# Designing a minibinder against Cse2/CasB

The target is the bacterial type I-E CRISPR-associated protein Cse2/CasB.

Target sequence: MESIQVQELIPDKTKLDRDERFVSGVIQQCIQNKGLAARLRRADNPATEYQSWELLAAYGIDLEFEQQRLPFITVAAAIAKAKTEHNGALKLGRAIAICYENGSDSNQAKARLRRLLACDDLSELCRILRPLFSLIDSKAGQSLDYLRLLKQLRRFSFNAQQVKAQWAMEFYGQPAGAKEKDA

Starting binder: SAQEDHDEMFREVLKELGPKHLELAKKMAAEYEEYKRAGRSADEIFELLKKFRKEADEAKAAS

Predicted starting complex, target first:
Amino acid sequence: MESIQVQELIPDKTKLDRDERFVSGVIQQCIQNKGLAARLRRADNPATEYQSWELLAAYGIDLEFEQQRLPFITVAAAIAKAKTEHNGALKLGRAIAICYENGSDSNQAKARLRRLLACDDLSELCRILRPLFSLIDSKAGQSLDYLRLLKQLRRFSFNAQQVKAQWAMEFYGQPAGAKEKDA
Amino acid sequence: SAQEDHDEMFREVLKELGPKHLELAKKMAAEYEEYKRAGRSADEIFELLKKFRKEADEAKAAS
Repeated sequence: MESIQVQELIPDKTKLDRDERFVSGVIQQCIQNKGLAARLRRADNPATEYQSWELLAAYGIDLEFEQQRLPFITVAAAIAKAKTEHNGALKLGRAIAICYENGSDSNQAKARLRRLLACDDLSELCRILRPLFSLIDSKAGQSLDYLRLLKQLRRFSFNAQQVKAQWAMEFYGQPAGAKEKDA
Repeated sequence: SAQEDHDEMFREVLKELGPKHLELAKKMAAEYEEYKRAGRSADEIFELLKKFRKEADEAKAAS
């Protein structure tokens, strides 16, 4: 019921897609509601995942469908932990590279990417992303494109090779220290 | 909803399969609609869509 009212309050006839509304809404709600932000920061652990369920249900997320549930939980927790004030432009693969002084030439950065590309299970992927988000939050100096990441995680189990290719292209697409740029 | 995600996945399969495999596409569509009509779980439908993705990849490789 309440989610219908949010949609009705948007004055523009152009409607944002569900993923975009989710990312924007989580960012704003974390700013406005510190209790919710704390709950979301804890939601990427199984024991406290349920603390995100009310939010997910409000966006029409099927809590019984893990392939839908996990991407939304993972991104919401990352937003809450980063304390971001907006969706950024930094792509995940590029973020990994710029965390290291030598960028995509860094053996440490390459090892991080290889771990990501070797993963075939969405649940495992979401677990290895948690420490990676922490590294990015401490080193990258700019906000991730959480909307792009959400769409990638939603597709991961269905088309893993395409998602992995995107992350590899993002990683190698710019020299170390250069700002993000589309090909 | 899970169905929104499922519909998006199916559209992607059809786009990749292309017009050369119309009969396969019709067969997939009929099965997809039957699963939805039968009330199959979101996970069951997801597994069906993954099967479709594999079949589409095989059909393209064979042509």

All structures and binding outcomes here come from a prediction model, and none has been measured in an experiment.

## Around target Phe65 and Asp62

What does His6→Phe + Asp43→Glu do to the starting binder?

Prediction: The modelled interaction gets stronger, and both mutations carry forward. In helix 1, Phe6 lies against target Phe65, as histidine did. In helix 3, Asp43 only grazed target Glu64 and Phe65, whereas the longer Glu43 rests on Phe65. Binder Ala2 loses contact with target Asp62. Better burial of the Phe65 ring may explain the gain, though neither mutation can be credited alone.

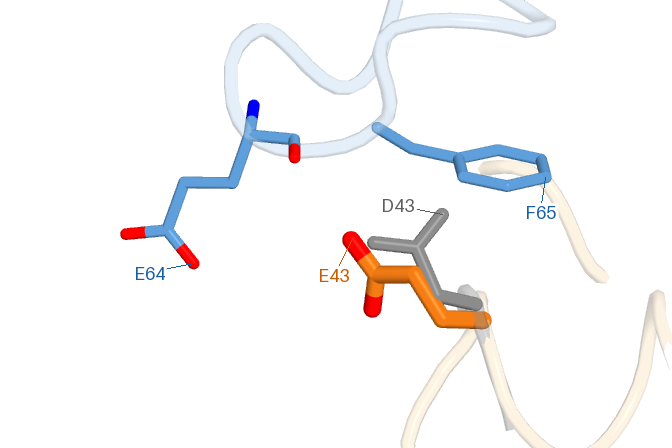
Asp43→Glu beside target Glu64 and Phe65, with the old side chain gray, the new one orange and target residues blue. Each close-up shows one of several predicted models, with close polar atoms joined by dashes; the description keeps to bonds found in a majority of the models.

How does Ser1→Gly + Ala2→Glu fare at the binder's N-terminus?

Prediction: This variant weakens the modelled interaction and is dropped. Ser1 made backbone hydrogen bonds to target Gly60 and Gln68, but Gly1 holds no steady contact. Ala2 touched target Phe65, while Glu2 sits near Asp62, probably repelling it. The binder also loses Asp5's hydrogen bond to Gln68 and Glu8's salt bridge to Arg154. New contacts, from binder Arg11 to target Glu8 and binder Lys50 to target Ser157, apparently do not compensate.

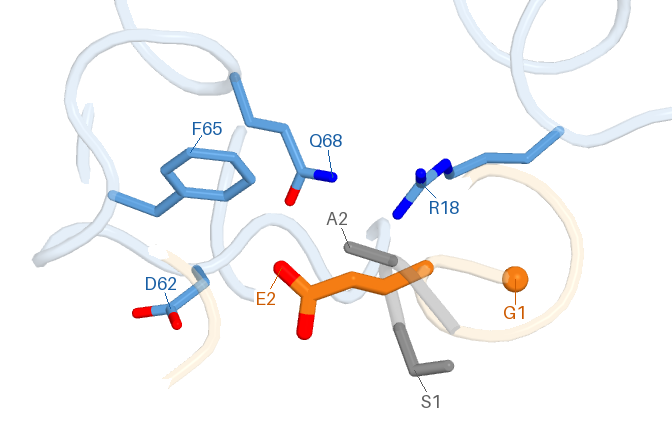
Ser1→Gly + Ala2→Glu near target Arg18, Asp62, Phe65 and Gln68, with the old binder overlaid on the new pose.

What happens with Ala42→Ser in helix 3?

Prediction: The modelled interaction stays about the same, so alanine remains. Serine keeps alanine's contact with target Phe65 and adds a hydrogen bond to Asp62. That bond may merely replace one with water.

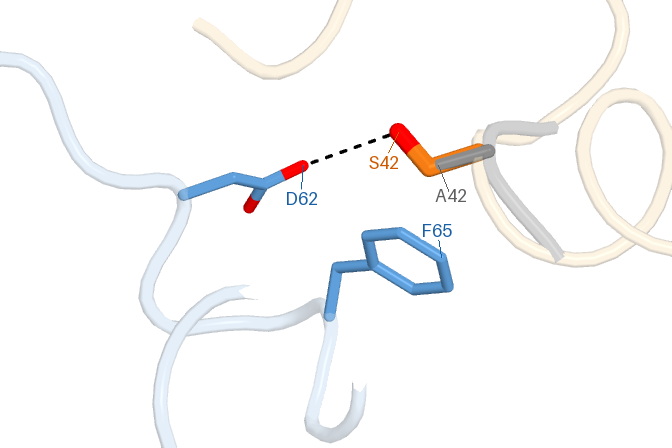
Ala42→Ser beside target Asp62 and Phe65.

## Target Phe158 and the neighbouring arginines

What follows from Leu49→Asn + Arg53→Asn, both in helix 3?

Prediction: The modelled interaction becomes far weaker, and the variant is discarded. Leu49 brushed target Phe158, and Arg53 lay along Phe158 and Asn159. With two asparagines, the binder cannot be placed reliably, so its new contacts are unknown. Short polar side chains probably cover an aromatic ring poorly and may also destabilize the helix.

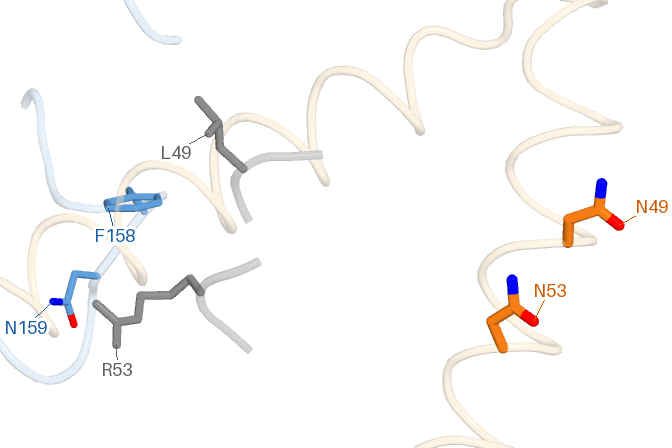
Leu49→Asn + Arg53→Asn near target Phe158 and Asn159, with the variant overlaid on the earlier pose.

How does Glu12→Tyr + Ala42→Lys compare with the best design so far?

Prediction: The modelled interaction is much weaker, and neither mutation is kept. In helix 1, position 12 trades its salt bridge to target Arg155 for contact with Phe158 and a hydrogen bond to Asn159. Lys42 still touches target Phe65 and forms salt bridges to Asp62 and Glu64. However, the binder shifts and its Glu43 leaves Phe65, suggesting that the new contacts come at the expense of the overall fit.

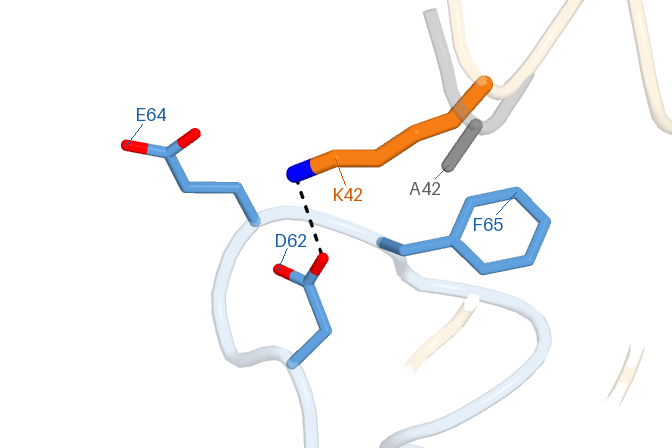
Ala42→Lys beside target Asp62, Glu64 and Phe65.

What is the effect of Glu8→Leu + Val13→Ile in helix 1?

Prediction: The modelled interaction weakens, so both are set aside. Glu8 formed a salt bridge with target Arg154, while leucine finds no lasting partner. Ile13 meets target Phe158 as valine did. The lost charge pair is the likelier cause, though the mutations are not tested separately.

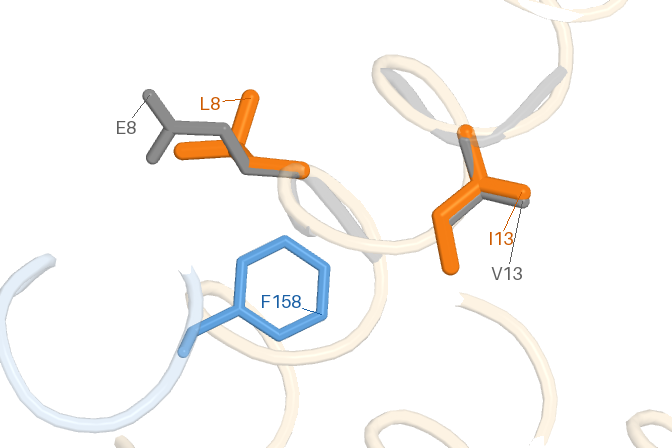
Glu8→Leu + Val13→Ile with target Phe158, the old binder overlaid on the new pose.

Where does Glu16→Asp + Lys50→Met lead?

Prediction: It gives a weaker modelled interaction and is not retained. Glu16 in helix 1 only just reached target Asn159, and the shorter aspartate makes no steady contact. In helix 3, Met50 keeps lysine's contact with target Phe158 and adds Ser157. These small differences do not clearly explain the decline.

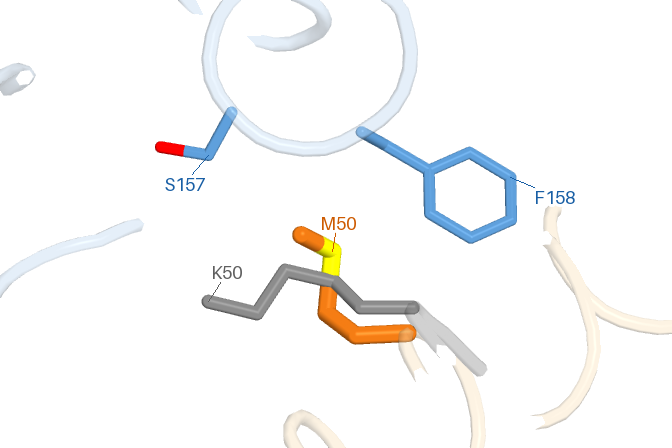
Lys50→Met beside target Ser157 and Phe158.

What does Asp5→Arg do in helix 1?

Prediction: The modelled interaction weakens sharply, and aspartate stays. Asp5 formed salt bridges with target Arg18 and Arg154 and a hydrogen bond with Gln68. With arginine, no dependable binding arrangement emerges. This single mutation shows how much position 5 matters, probably because a bulky positive side chain cannot sit between two arginines.

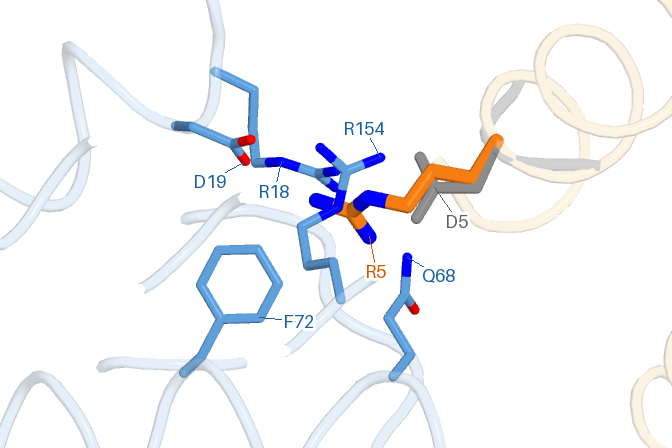
Asp5→Arg near target Arg18, Asp19, Gln68, Phe72 and Arg154, with the variant overlaid on the earlier pose.

What comes of Glu8→Ser + Phe46→Trp?

Prediction: A far weaker modelled interaction results, and the variant is dropped. Ser8 loses the salt bridge to target Arg154. In helix 3, Trp46 retains phenylalanine's contacts with target Phe65, Gln67 and Ser157 and adds Phe158, but binder Glu43 comes away from Phe65. The lost charge, crowding by the larger ring, or both could be responsible.

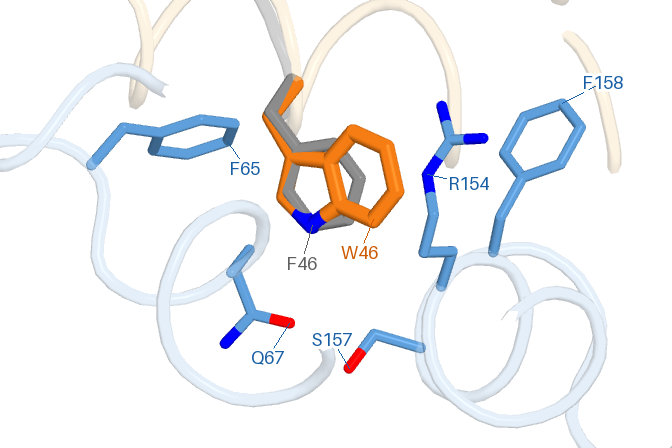
Phe46→Trp among target Phe65, Gln67, Arg154, Ser157 and Phe158.

## The Phe65 patch and the Arg155 side

How does the binder respond to Ala2→Lys + Glu43→Tyr?

Prediction: Its modelled interaction becomes much weaker, so neither carries forward. Lys2 exchanges alanine's contact with target Phe65 for a salt bridge to Asp62 and contact with Gln68. Tyr43 scarcely meets Phe65, where glutamate rested. Binder Ser1 loses its hydrogen bond to Gln68, and binder Glu8 its salt bridge to Arg154. Neither charge tried at position 2 comes with a gain, hinting that small size suits it, although both came with another mutation.

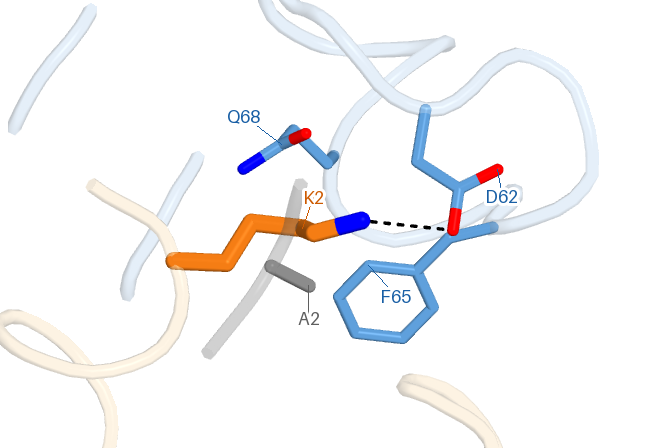
Ala2→Lys beside target Asp62, Phe65 and Gln68.

What about Glu12→Lys on its own?

Prediction: The modelled interaction gets weaker, and glutamate is retained. The salt bridge to target Arg155 gives way to two nearby positive charges, and the binder shifts. Together with the tyrosine variant, this suggests that position 12 needs an acidic side chain.

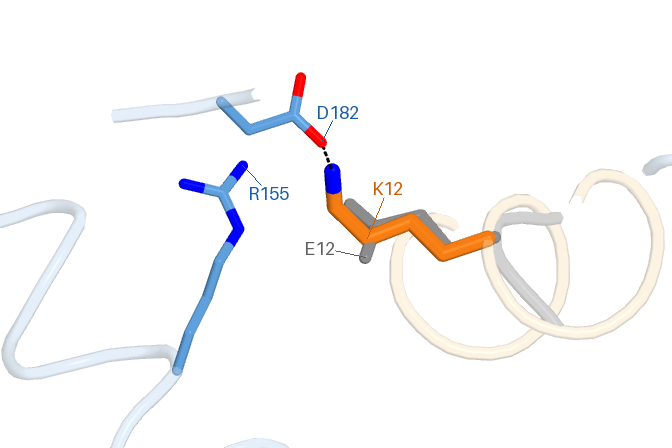
Glu12→Lys with target Arg155 and Asp182, the old binder overlaid on the new pose.

What does Met9→Phe + Ser63→Gln bring?

Prediction: The modelled interaction strengthens, making this the best design so far. Met9 in helix 1 touched target Phe158, and Phe9 covers both Phe158 and Arg155. A flat ring suits aromatic and arginine neighbours alike. Position 63, at the binder's C-terminus, has no steady contact before or after, so Phe9 is the more plausible contributor, though it is not tested alone.

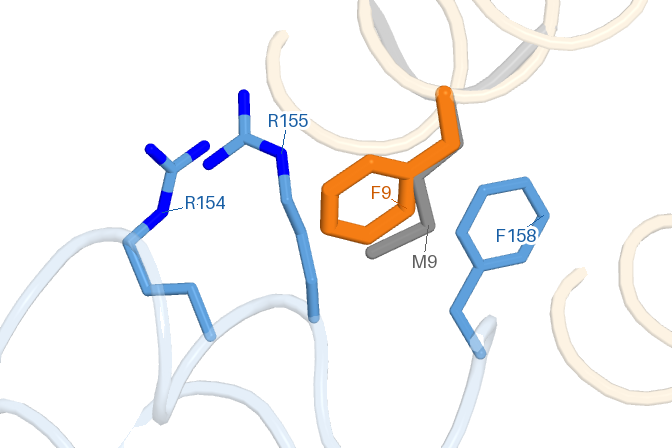
Met9→Phe beside target Arg154, Arg155 and Phe158, with the old binder overlaid on the new pose.

What does Ala42→Ser do in this new background?

Prediction: The modelled interaction is essentially unchanged, and alanine again stays. Both residues touch target Phe65, this time without a hydrogen bond to Asp62. Either small side chain seems to fit.

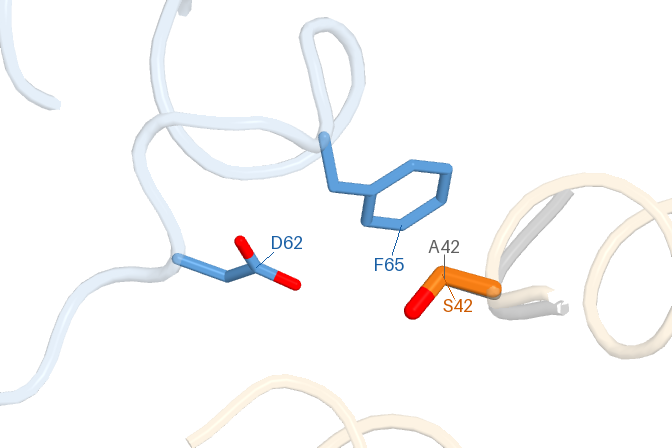
Ala42→Ser beside target Asp62 and Phe65.

## Binder helix 3 and the loop at position 20

How does Asp57→Glu in helix 3 fare?

Prediction: There is no appreciable change in the modelled interaction, so Asp57 remains. Neither acid holds a contact with the target. Binder Arg53 gains a hydrogen bond to the backbone of target Phe158, without evident benefit.

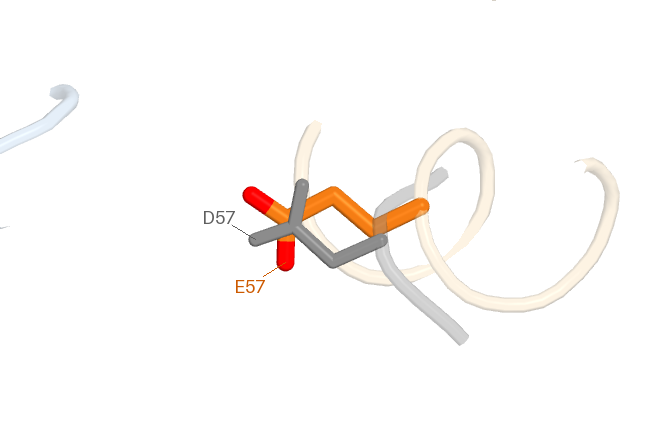
Asp57→Glu, with no target residue close enough to draw.

What happens with Lys20→Glu in the loop?

Prediction: The modelled interaction gets stronger, and the mutation is kept. Neither residue steadily touches the target, although binder Phe9 now also reaches target Arg154. The charge reversal might subtly reposition helix 1 or complement the target's arginines from a distance, but the contacts do not establish a cause.

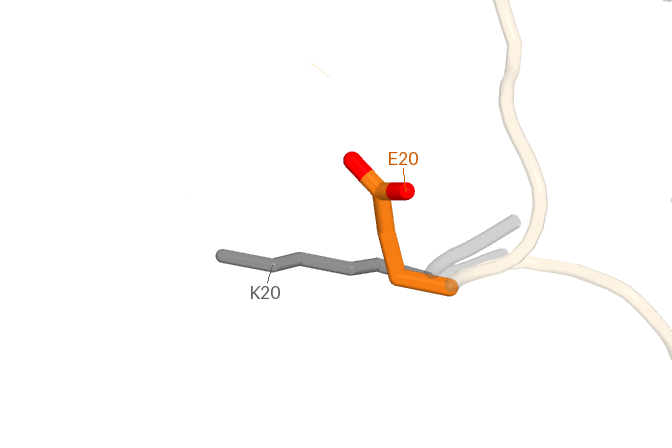
Lys20→Glu, with no target residue close enough to draw.

## The resulting interface

The best design overall carries His6→Phe + Met9→Phe + Lys20→Glu + Asp43→Glu + Ser63→Gln. Its interface is predicted with confidence, and its modelled interaction is far stronger than that of the starting binder.

Final binder: SAQEDFDEFFREVLKELGPEHLELAKKMAAEYEEYKRAGRSAEEIFELLKKFRKEADEAKAAQ

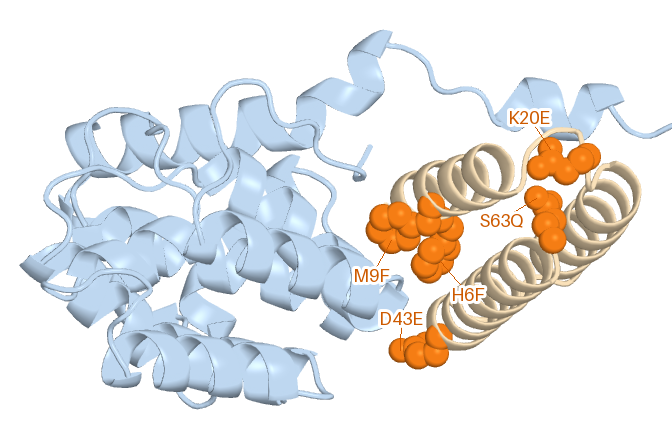
The whole complex, with the target pale blue, the binder pale orange and side chains that differ from the start as orange spheres.

What does this target want from a binder?

The predictions favor acids along helix 1 facing the target's arginines: Asp5 for Arg18 and Arg154, Glu8 for Arg154 and Arg155, and Glu12 for Arg155. Single mutations support positions 5 and 12, while the evidence for position 8 comes from paired changes.

They also favor close cover of two target rings. Phe65 is surrounded by binder Ala2, Phe6, Ala42, Glu43 and Phe46, with serine also tolerated at 42. Phe158 is covered by binder Phe9, Val13, Phe46, Leu49 and the long side chains of Lys50 and Arg53. Binder Ser1 holds the N-terminus through backbone hydrogen bonds, and Glu20 is favored without direct contact.

The predictions argue against positive charge at binder positions 5 and 12. More tentatively, since these changes came in pairs, they disfavor removing the acid at 8, enlarging positions 2, 42, 43 or 46, and placing short polar residues at 49 and 53.